# Mutating an antibody Fv against ribosomal protein bL12

The target is large ribosomal subunit protein bL12 from Buchnera aphidicola subsp. Acyrthosiphon pisum.

Target sequence: MSITKEQILEAISEMSVMNVVDLITAMEEKFGVSASMSINSNNHNEKDLREEKTEFDIFLKVIGPNKVSVIKTVRSATGLGLKEAKDLVESAPTVLKENISKEDAESLKKTLEDVGAEIEIK

Starting Fv, numbered sequentially along each chain: VH: QVQLVQSGAEVKKPGASVKVSCKAFGYTFILDGIHWVRQAPGQGLEWVGWIAPITSTTNYAQKFQGRVTMTRDTSISTAYMELSRLRSDDTAVYYCARDNVETFSLDIWGQGTMVTVSS VL: DIQMTQSPSSVSASVGDRVTIACRASESVEDLLNWYQQRPGKAPQLLIYAASSLESGVPSRFSGSGSGTDFTLTINSLQPEDFATYYCQQSFSALSTFGGGTKLEIK

Modelled complex:
């Protein structure tokens, strides 16, 4: 039983864009290589998918010397109420926000580092 | 020099939607949130909701949940409020206001946008 | 939601009078209570933030006090430009709310 390259291409051409993206991820895992795939589902970049995440988490590692300023910044940047922001910051090290874009994560990191917090983008 | 400038008055029929814009001048728009507050004729101020900076997380008053959408476009320093399925009791002046991150107060207000909903 | 109750709903006073306006929250808002003035036909303007802090450019005849659930705005020696409507607003919750307003009229 043999499957030709053309049969494989035909099978892939029947798949949804989402299913093709999932297949590429599975192939990268299986073969330990990176494929030409962008952060966007229909764009191809020559990068390792493990290195090219599309959603990021922001971790507050260390509050720093200005807890009140960190709480105010978290409240204003994330839309939390003041109580929720205080509780979240005081539970550090903790996730502040999940599943945000790289641009938003870097902006939030910069804003919080400006008031003395230690932030990690994961 | 710091100001918020809103789009012009709108007249709408019941069931329509309205989208009000709020353009910021003289400050760094992407770092501050925007609140929306309305005032029906002869009535008090009613908070509609706000959009947080950076993440664009929104919070809406319960009575507007499912009918209001707040967005922003940082490339043109503009916030938007869209209210759908309009009713006659949505007739009001709609204000945008800047959330001051240091004081948790609305320190800069737009001039208001009159939205009239009538058949 | 945190309900804000203002009293009185209106007050008549003369130039030079002292006026006190109350705002009560249905639950503690700590000191995150703001006061706004709205002159007829104008947008609201911030007077006081954090219960007692005077916004830049606001005359010293305005003062605020209180914490928790009970707050007061005081206007000493009323001027003609002070005849307006005054609103409190809590910013403690992610869902902010305004008081019903207090209209200050010329006697």
């Amino acid at each position: 039983m043999s499957i030709t390259k053309e049969q494989i291409l035909e099978a892939i051409s029947e798949m949804s864009v989402m299913n093709v993206v999932d297949l590429i991820t599975a192939m990268e895992e299986k073969f330990g290589v990176s494929a030409s795939m962008s952060i966007n589902s229909n764009n191809h970049n020559e990068k390792d998918l493990r290195e090219e995440k599309t959603e990021f988490d922001i971790f507050l590692k260390v509050i720093g010397p200005n807890k009140v300023s960190v709480i105010k910044t978290v409240r204003s940047a994330t839309g939390l109420g003041l109580k929720e922001a205080k509780d979240l910051v005081e539970s550090a090290p903790t996730v502040l926000k999940e599943n945000i874009s790289k641009e938003d994560a870097e902006s939030l990191k910069k804003t919080l580092e400006d008031v003395g917090a230690e932030i990690e983008i994961k | 020099q710091v100001q918020l400038v809103q789009s012009g008055a709108e007249v709408k029929k019941p069931g329509a939607s309205v989208k009000v814009s709020c353009k910021a001048f003289g400050y760094t728009f992407i770092l501050d949130g925007i609140h929306w507050v309305r005032q029906a004729p002869g009535q008090g101020l009613e908070w509609v909701g706000w959009i947080a900076p950076i993440t664009s997380t929104t919070n809406y008053a319960q009575k507007f949940q499912g009918r209001v959408t707040m967005t922003r476009d940082t490339s043109i320093s503009t916030a938007y409020m869209e209210l759908s399925r309009l009713r006659s009791d949505d007739t009001a002046v709609y204000y945008c206001a800047r959330d001051n991150v240091e004081t948790f107060s609305l320190d800069i207000w737009g001039q208001g946008t009159m939205v009239t909903v009538s058949s | 939601d945190i309900q804000m109750t203002q009293s009185p709903s209106s007050v008549s006073a003369s130039v030079g009078d002292r006026v006190t306006i109350a705002c009560r929250a249905s639950e503690s808002v700590e000191d995150l209570l703001n006061w706004y003035q709205q002159r007829p036909g104008k947008a609201p303007q911030l007077l006081i933030y954090a219960a007692s802090s005077l916004e830049s450019g606001v005359p010293s005849r305005f003062s605020g006090s209180g914490s928790g659930t009970d707050f007061t705005l005081t206007i000493n020696s009323l001027q003609p430009e002070d005849f307006a409507t005054y609103y409190c607003q809590q910013s403690f919750s992610a869902l902010s709310t305004f008081g019903g307003g207090t209209k200050l009229e010329i006697k």

Every structure and outcome here is a computed prediction, not a laboratory measurement.

## Design 1: heavy-chain E102W + light-chain F92W + S93Q

Is this combination affinity-enhancing, affinity-reducing or affinity-neutral?

Result: Predicted affinity-neutral, so the starting design stays. Heavy-chain Trp102 keeps the backbone hydrogen bond to target Lys72 and adds packing there and against target Val17, Met18 and Val21. Light-chain Trp92 adds a backbone bond with target Lys83, while Gln93 beside it only grazes the surface. More contact brings no evident benefit.

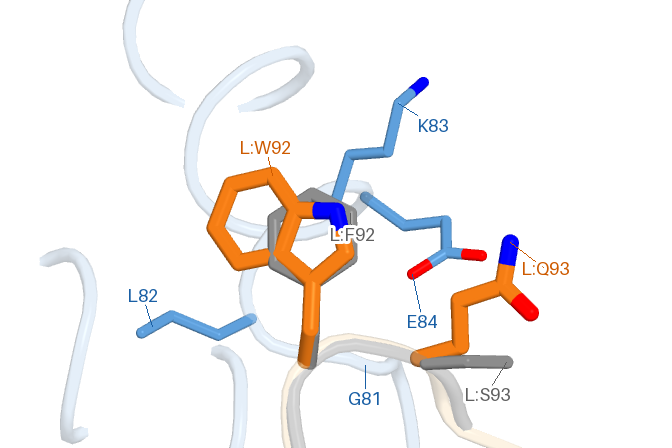
Light-chain F92W + S93Q near target Gly81 to Glu84, old binder overlaid on the new pose, with old side chains gray, new ones orange and target residues blue. Here and below, any dashes link polar atoms that lie close in one sampled model; the description keeps to bonds found in a majority of the models.

## Design 2: light-chain E30V + F92N + A94H

How would these mutations change the interaction?

Result: They are predicted to weaken it greatly and are dropped. Light-chain Phe92 had rested against target Lys83 and bonded backbone to backbone with target Leu82. Losing its ring may matter, but the new complex cannot be placed reliably, and no mutation is isolated.

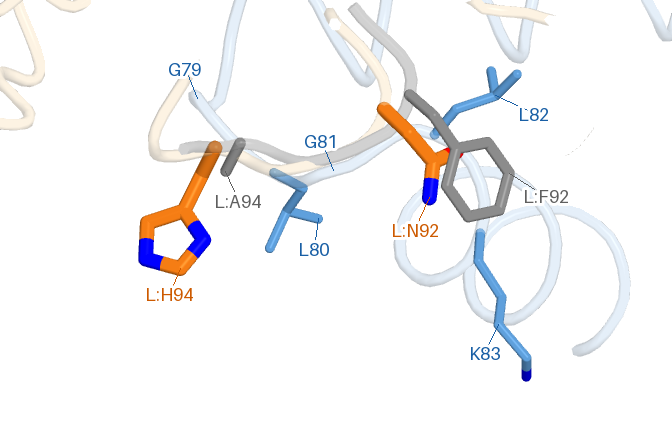
Light-chain F92N + A94H near target Gly79 to Lys83.

## Design 3: light-chain S91E

What effect should we expect from this CDR-L3 mutation?

Result: Essentially no effect on binding is expected, and it is not kept. Where serine only brushes target Arg75, glutamate packs and forms a salt bridge. Heavy-chain Asp99 already pairs with that arginine, so another acid may add little.

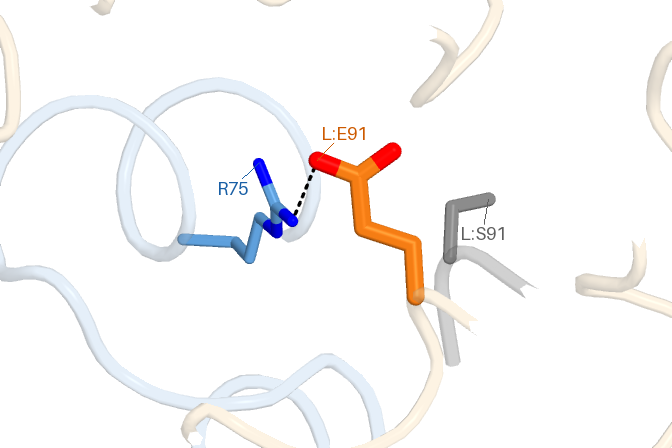
Light-chain S91E beside target Arg75.

## Design 4: heavy-chain I54N + T55H + light-chain S93W

Would this design bind any differently from the running best?

Result: Yes, far more weakly in the prediction, so it is discarded. Heavy-chain Ile54 had leaned on target Asp104, and heavy-chain Thr55 had hydrogen-bonded to the target's Ala77 backbone. Disturbing CDR-H2 is a plausible cause, though the uncertain pose cannot clear the bulky light-chain tryptophan.

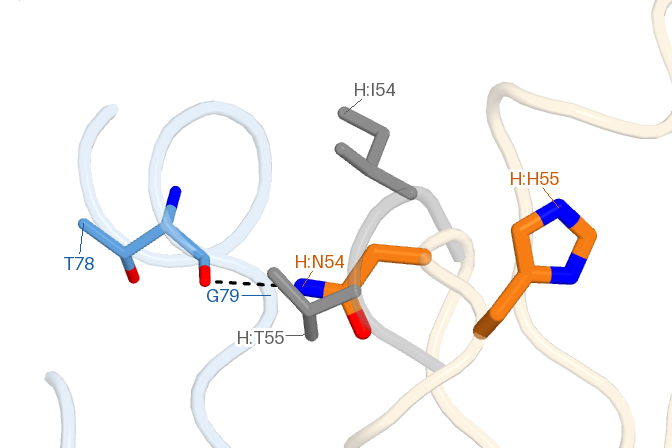
Heavy-chain I54N + T55H near target Thr78 and Gly79, old binder overlaid on the new pose.

## Design 5: heavy-chain W50Q + N59Y + V101D

Does this set enhance affinity, reduce it or leave it alone?

Result: Predicted strongly affinity-reducing, and rejected. Heavy-chain Trp50 and Val101 had both covered target Ser76, while heavy-chain Asn59 bonded to the target's Gly79 backbone. Polar replacements may strip away nonpolar packing, but no dependable structure emerges to confirm it.

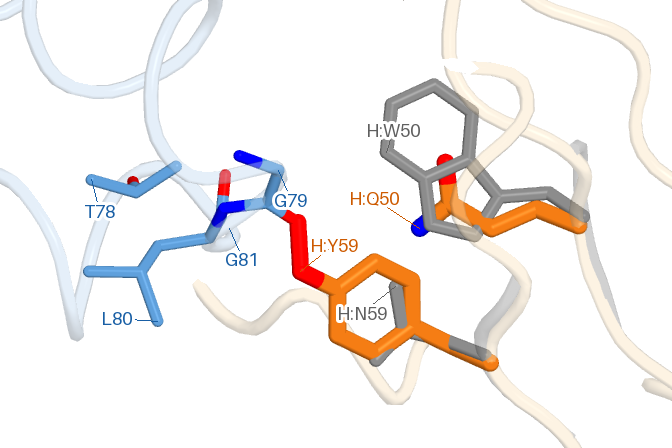
Heavy-chain W50Q + N59Y near target Thr78 to Gly81, old binder overlaid on the new pose.

## Design 6: heavy-chain E102D

How would shortening this CDR-H3 acid change the interaction?

Result: It would slightly strengthen predicted binding, giving a new running best. The backbone bond to target Lys72 persists. Heavy-chain Ile54 gains packing on target Ala77, while heavy-chain Thr57 loses its bond to the target's Thr78 backbone. This exchange does not clearly explain the gain.

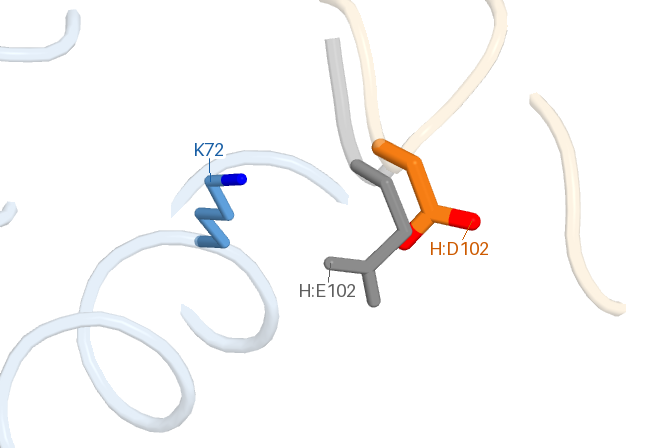
Heavy-chain E102D beside target Lys72.

## Design 7: heavy-chain W50L + T55V + light-chain S91Y

Briefly, what is the expected effect on binding?

Result: Expected to diminish binding, so it is set aside. Heavy-chain Leu50 still meets target Gly79, and light-chain Tyr91 gains a backbone bond to target Arg75. Heavy-chain Val55 touches target Lys97 but, lacking threonine's hydroxyl, loses the bond to target Ala77, which may contribute.

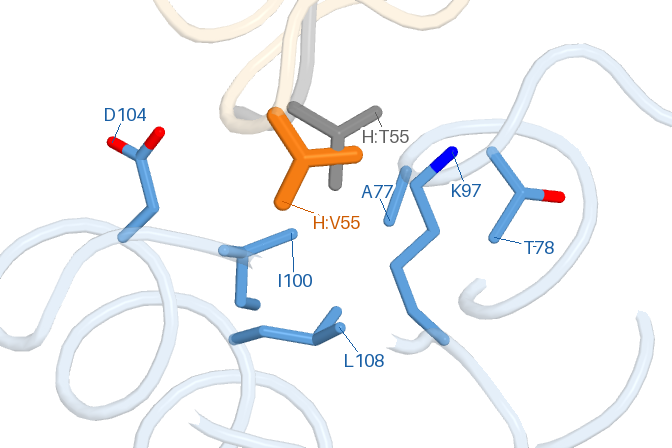
Heavy-chain T55V among target residues including Ala77, Thr78 and Lys97.

## Design 8: heavy-chain D102W

Would tryptophan here, on its own, bind any differently from the running best?

Result: Yes, more weakly as modelled, so aspartate stays. The backbone bond to target Lys72 survives and the ring reaches target Ser69 and Val115, but CDR-H2 loses packing on target Ala77 and Thr78. The bulk may shift the binder unfavorably, despite new hydrogen bonds elsewhere.

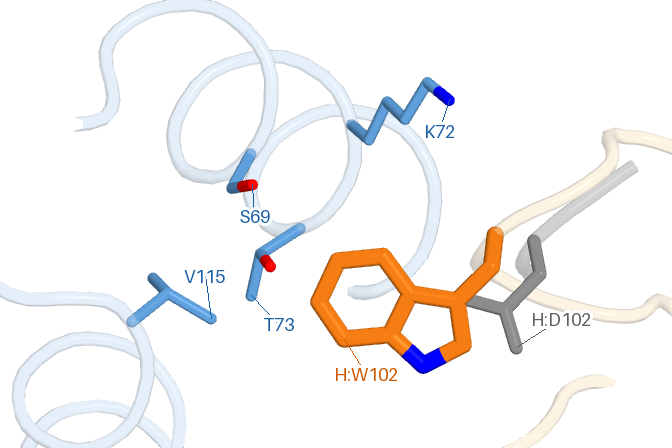
Heavy-chain D102W with target Ser69, Lys72, Thr73 and Val115.

## Design 9: heavy-chain N59Y + light-chain F92Y + A94T

Which category fits: affinity-enhancing, affinity-reducing or affinity-neutral?

Result: Predicted affinity-reducing, and not adopted. Heavy-chain Asn59 and light-chain Ala94 had skimmed the target loop at Gly79, with light-chain Phe92 against target Lys83. Larger side chains might crowd that loop, although the pose is too doubtful to tell.

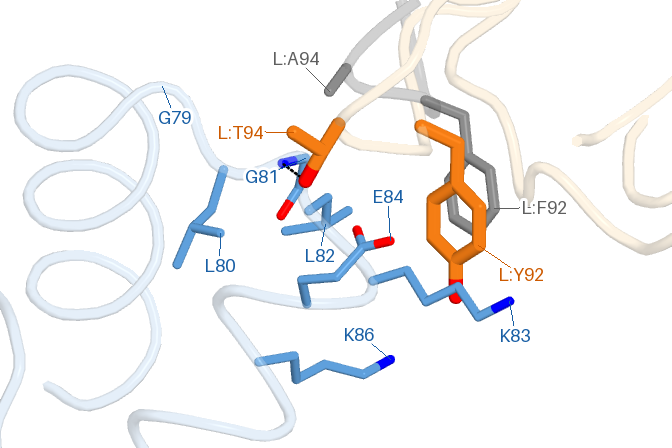
Light-chain F92Y + A94T near target Gly79 to Glu84 and Lys86.

## Design 10: heavy-chain T57D

How would an acid at this CDR-H2 position alter the interaction?

Result: It is predicted to strengthen it slightly and is carried forward. A hydrogen bond to target Lys97, on a strand, becomes a salt bridge. Charge pairing probably helps, even as heavy-chain Ile54 loses its packing on target Ala77.

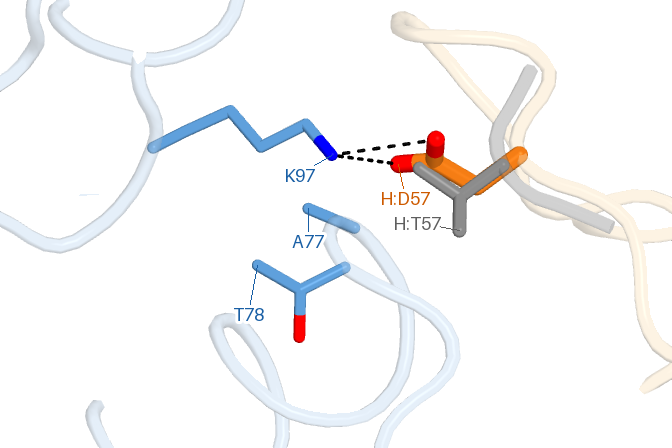
Heavy-chain T57D with target Ala77, Thr78 and Lys97.

## Design 11: heavy-chain D32H + T58V + D99E

What should these mutations do to binding?

Result: Expected to enhance binding greatly, making this the running best. Heavy-chain Glu99 keeps the salt bridge to target Arg75 with a longer side chain. In the same chain, His32 grazes target Ser76 and Val58 makes no lasting contact.

Elsewhere, heavy-chain Leu31 gains a backbone bond to target Ser76, and heavy-chain Ala52 and Ile54 settle against target Ala77, while some other packing is lost. The binder may sit better on this helix, but no single mutation can take the credit.

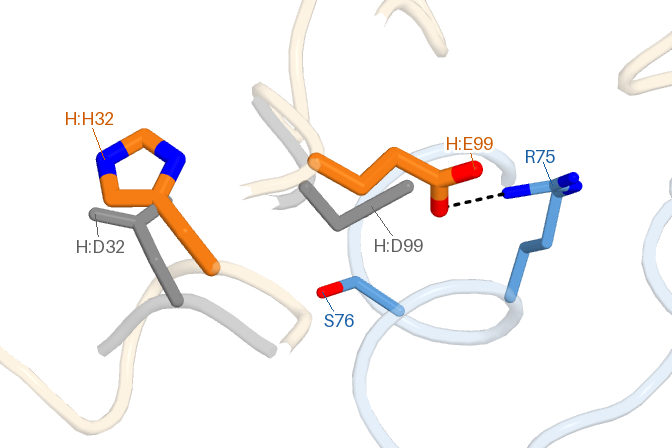
Heavy-chain D32H + D99E with target Arg75 and Ser76.

## Design 12: heavy-chain H32Q + I54D + light-chain F92D

Would binding differ from that of the running best?

Result: Yes, it is computed to be far weaker, and the mutations are dropped. Heavy-chain Ile54 had nestled against target Ala77, Ser107 and Leu108, and light-chain Phe92 against target Leu82. Burying acids on these largely nonpolar surfaces is probably costly, though no trustworthy pose shows it.

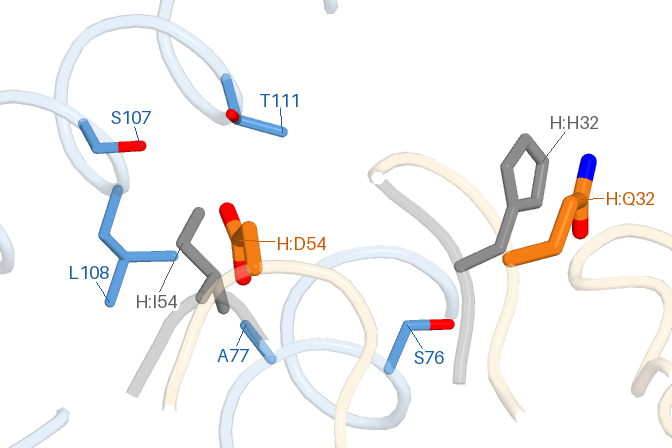
Heavy-chain H32Q + I54D near target Ser76, Ala77, Ser107, Leu108 and Thr111.

## Design 13: heavy-chain L31I + S56G + light-chain L32V

Would you call this set affinity-enhancing, affinity-reducing or affinity-neutral?

Result: Predicted affinity-enhancing, so all three are kept. Heavy-chain Ile31 retains the backbone bond to target Ser76 but leaves target Thr111. Light-chain Val32 eases away from target Leu82, and heavy-chain position 56 remains without stable contact. The contacts do not explain the improvement.

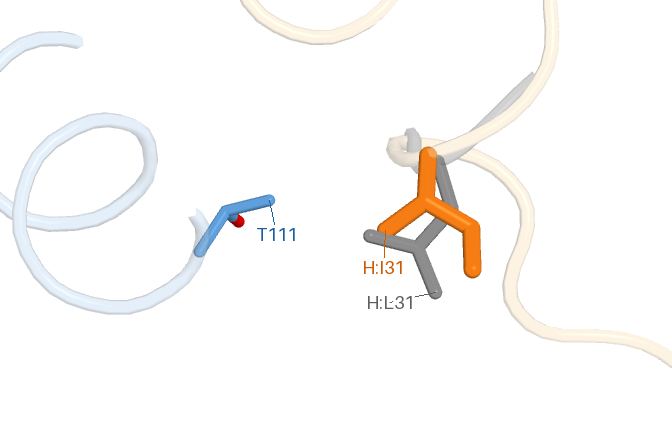
Heavy-chain L31I near target Thr111.

## Design 14: heavy-chain I54Y

How would an aromatic ring here change the interaction?

Result: It would weaken modelled binding, so isoleucine stays. Tyrosine covers the same target residues, Ala77, Ser107, Leu108 and Thr111, and adds a hydrogen bond to the last. The contacts show no obvious penalty, but this patch may prefer a compact aliphatic group.

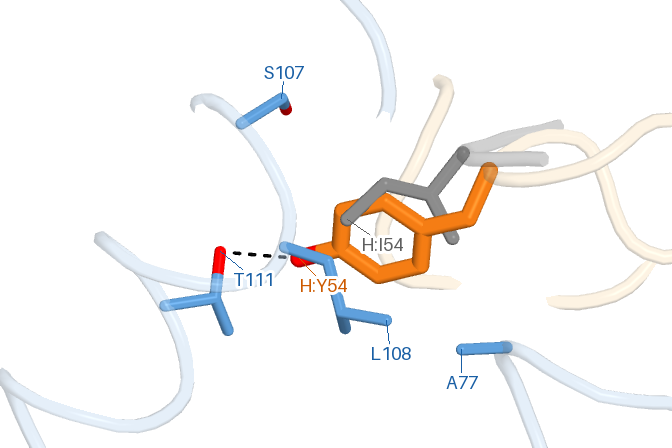
Heavy-chain I54Y with target Ala77, Ser107, Leu108 and Thr111.

## Design 15: heavy-chain V101I

What is the expected effect of one more carbon in CDR-H3?

Result: Binding is expected to stay about the same, and valine remains. Isoleucine keeps target Lys72 and Ser76 and also reaches target Val17 and Thr73. Heavy-chain Asp57 loses packing on target Thr78, perhaps offsetting the additions.

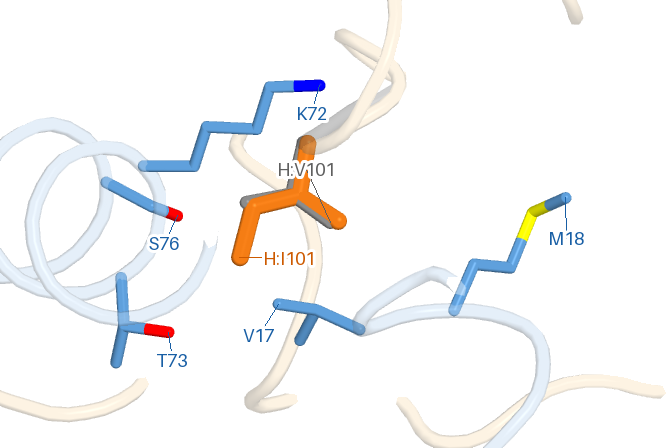
Heavy-chain V101I near target Val17, Met18, Lys72, Thr73 and Ser76, old binder overlaid on the new pose.

## The overall best

Design 13 is predicted to bind far better than the start. It carries heavy-chain L31I + D32H + S56G + T57D + T58V + D99E + E102D and light-chain L32V.

Final sequence: VH: QVQLVQSGAEVKKPGASVKVSCKAFGYTFIIHGIHWVRQAPGQGLEWVGWIAPITGDVNYAQKFQGRVTMTRDTSISTAYMELSRLRSDDTAVYYCARENVDTFSLDIWGQGTMVTVSS VL: DIQMTQSPSSVSASVGDRVTIACRASESVEDVLNWYQQRPGKAPQLLIYAASSLESGVPSRFSGSGSGTDFTLTINSLQPEDFATYYCQQSFSALSTFGGGTKLEIK

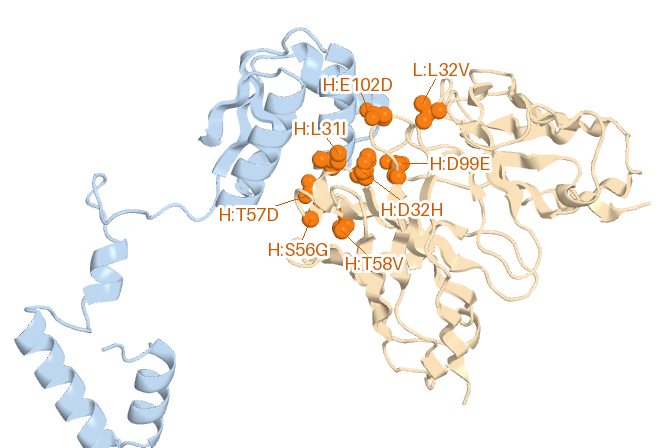
The final complex, with the target pale blue, the binder pale orange and mutated side chains as orange spheres.

## What does this target want from a binder?

The predictions favor a grip on the target's helix and loop from Lys72 to Leu82. Acids at heavy-chain 57 and 99 pair with target Lys97 and Arg75. Nonpolar packing comes from heavy-chain Trp50, Ile54, Val101 and Phe104 and light-chain Phe92. Small polar side chains, heavy-chain Thr55 and Asn59, bond to the target's backbone. Heavy-chain 31 and 102 bond through their own backbones, with aspartate slightly preferred to glutamate at 102.

The predictions disfavor tyrosine at heavy-chain 54 and tryptophan in place of heavy-chain Asp102. Less certainly, because the mutations come in groups, they disfavor polar replacements for the packing residues and changes at heavy-chain 55 and 59. Extra contacts alone are a poor guide to predicted binding.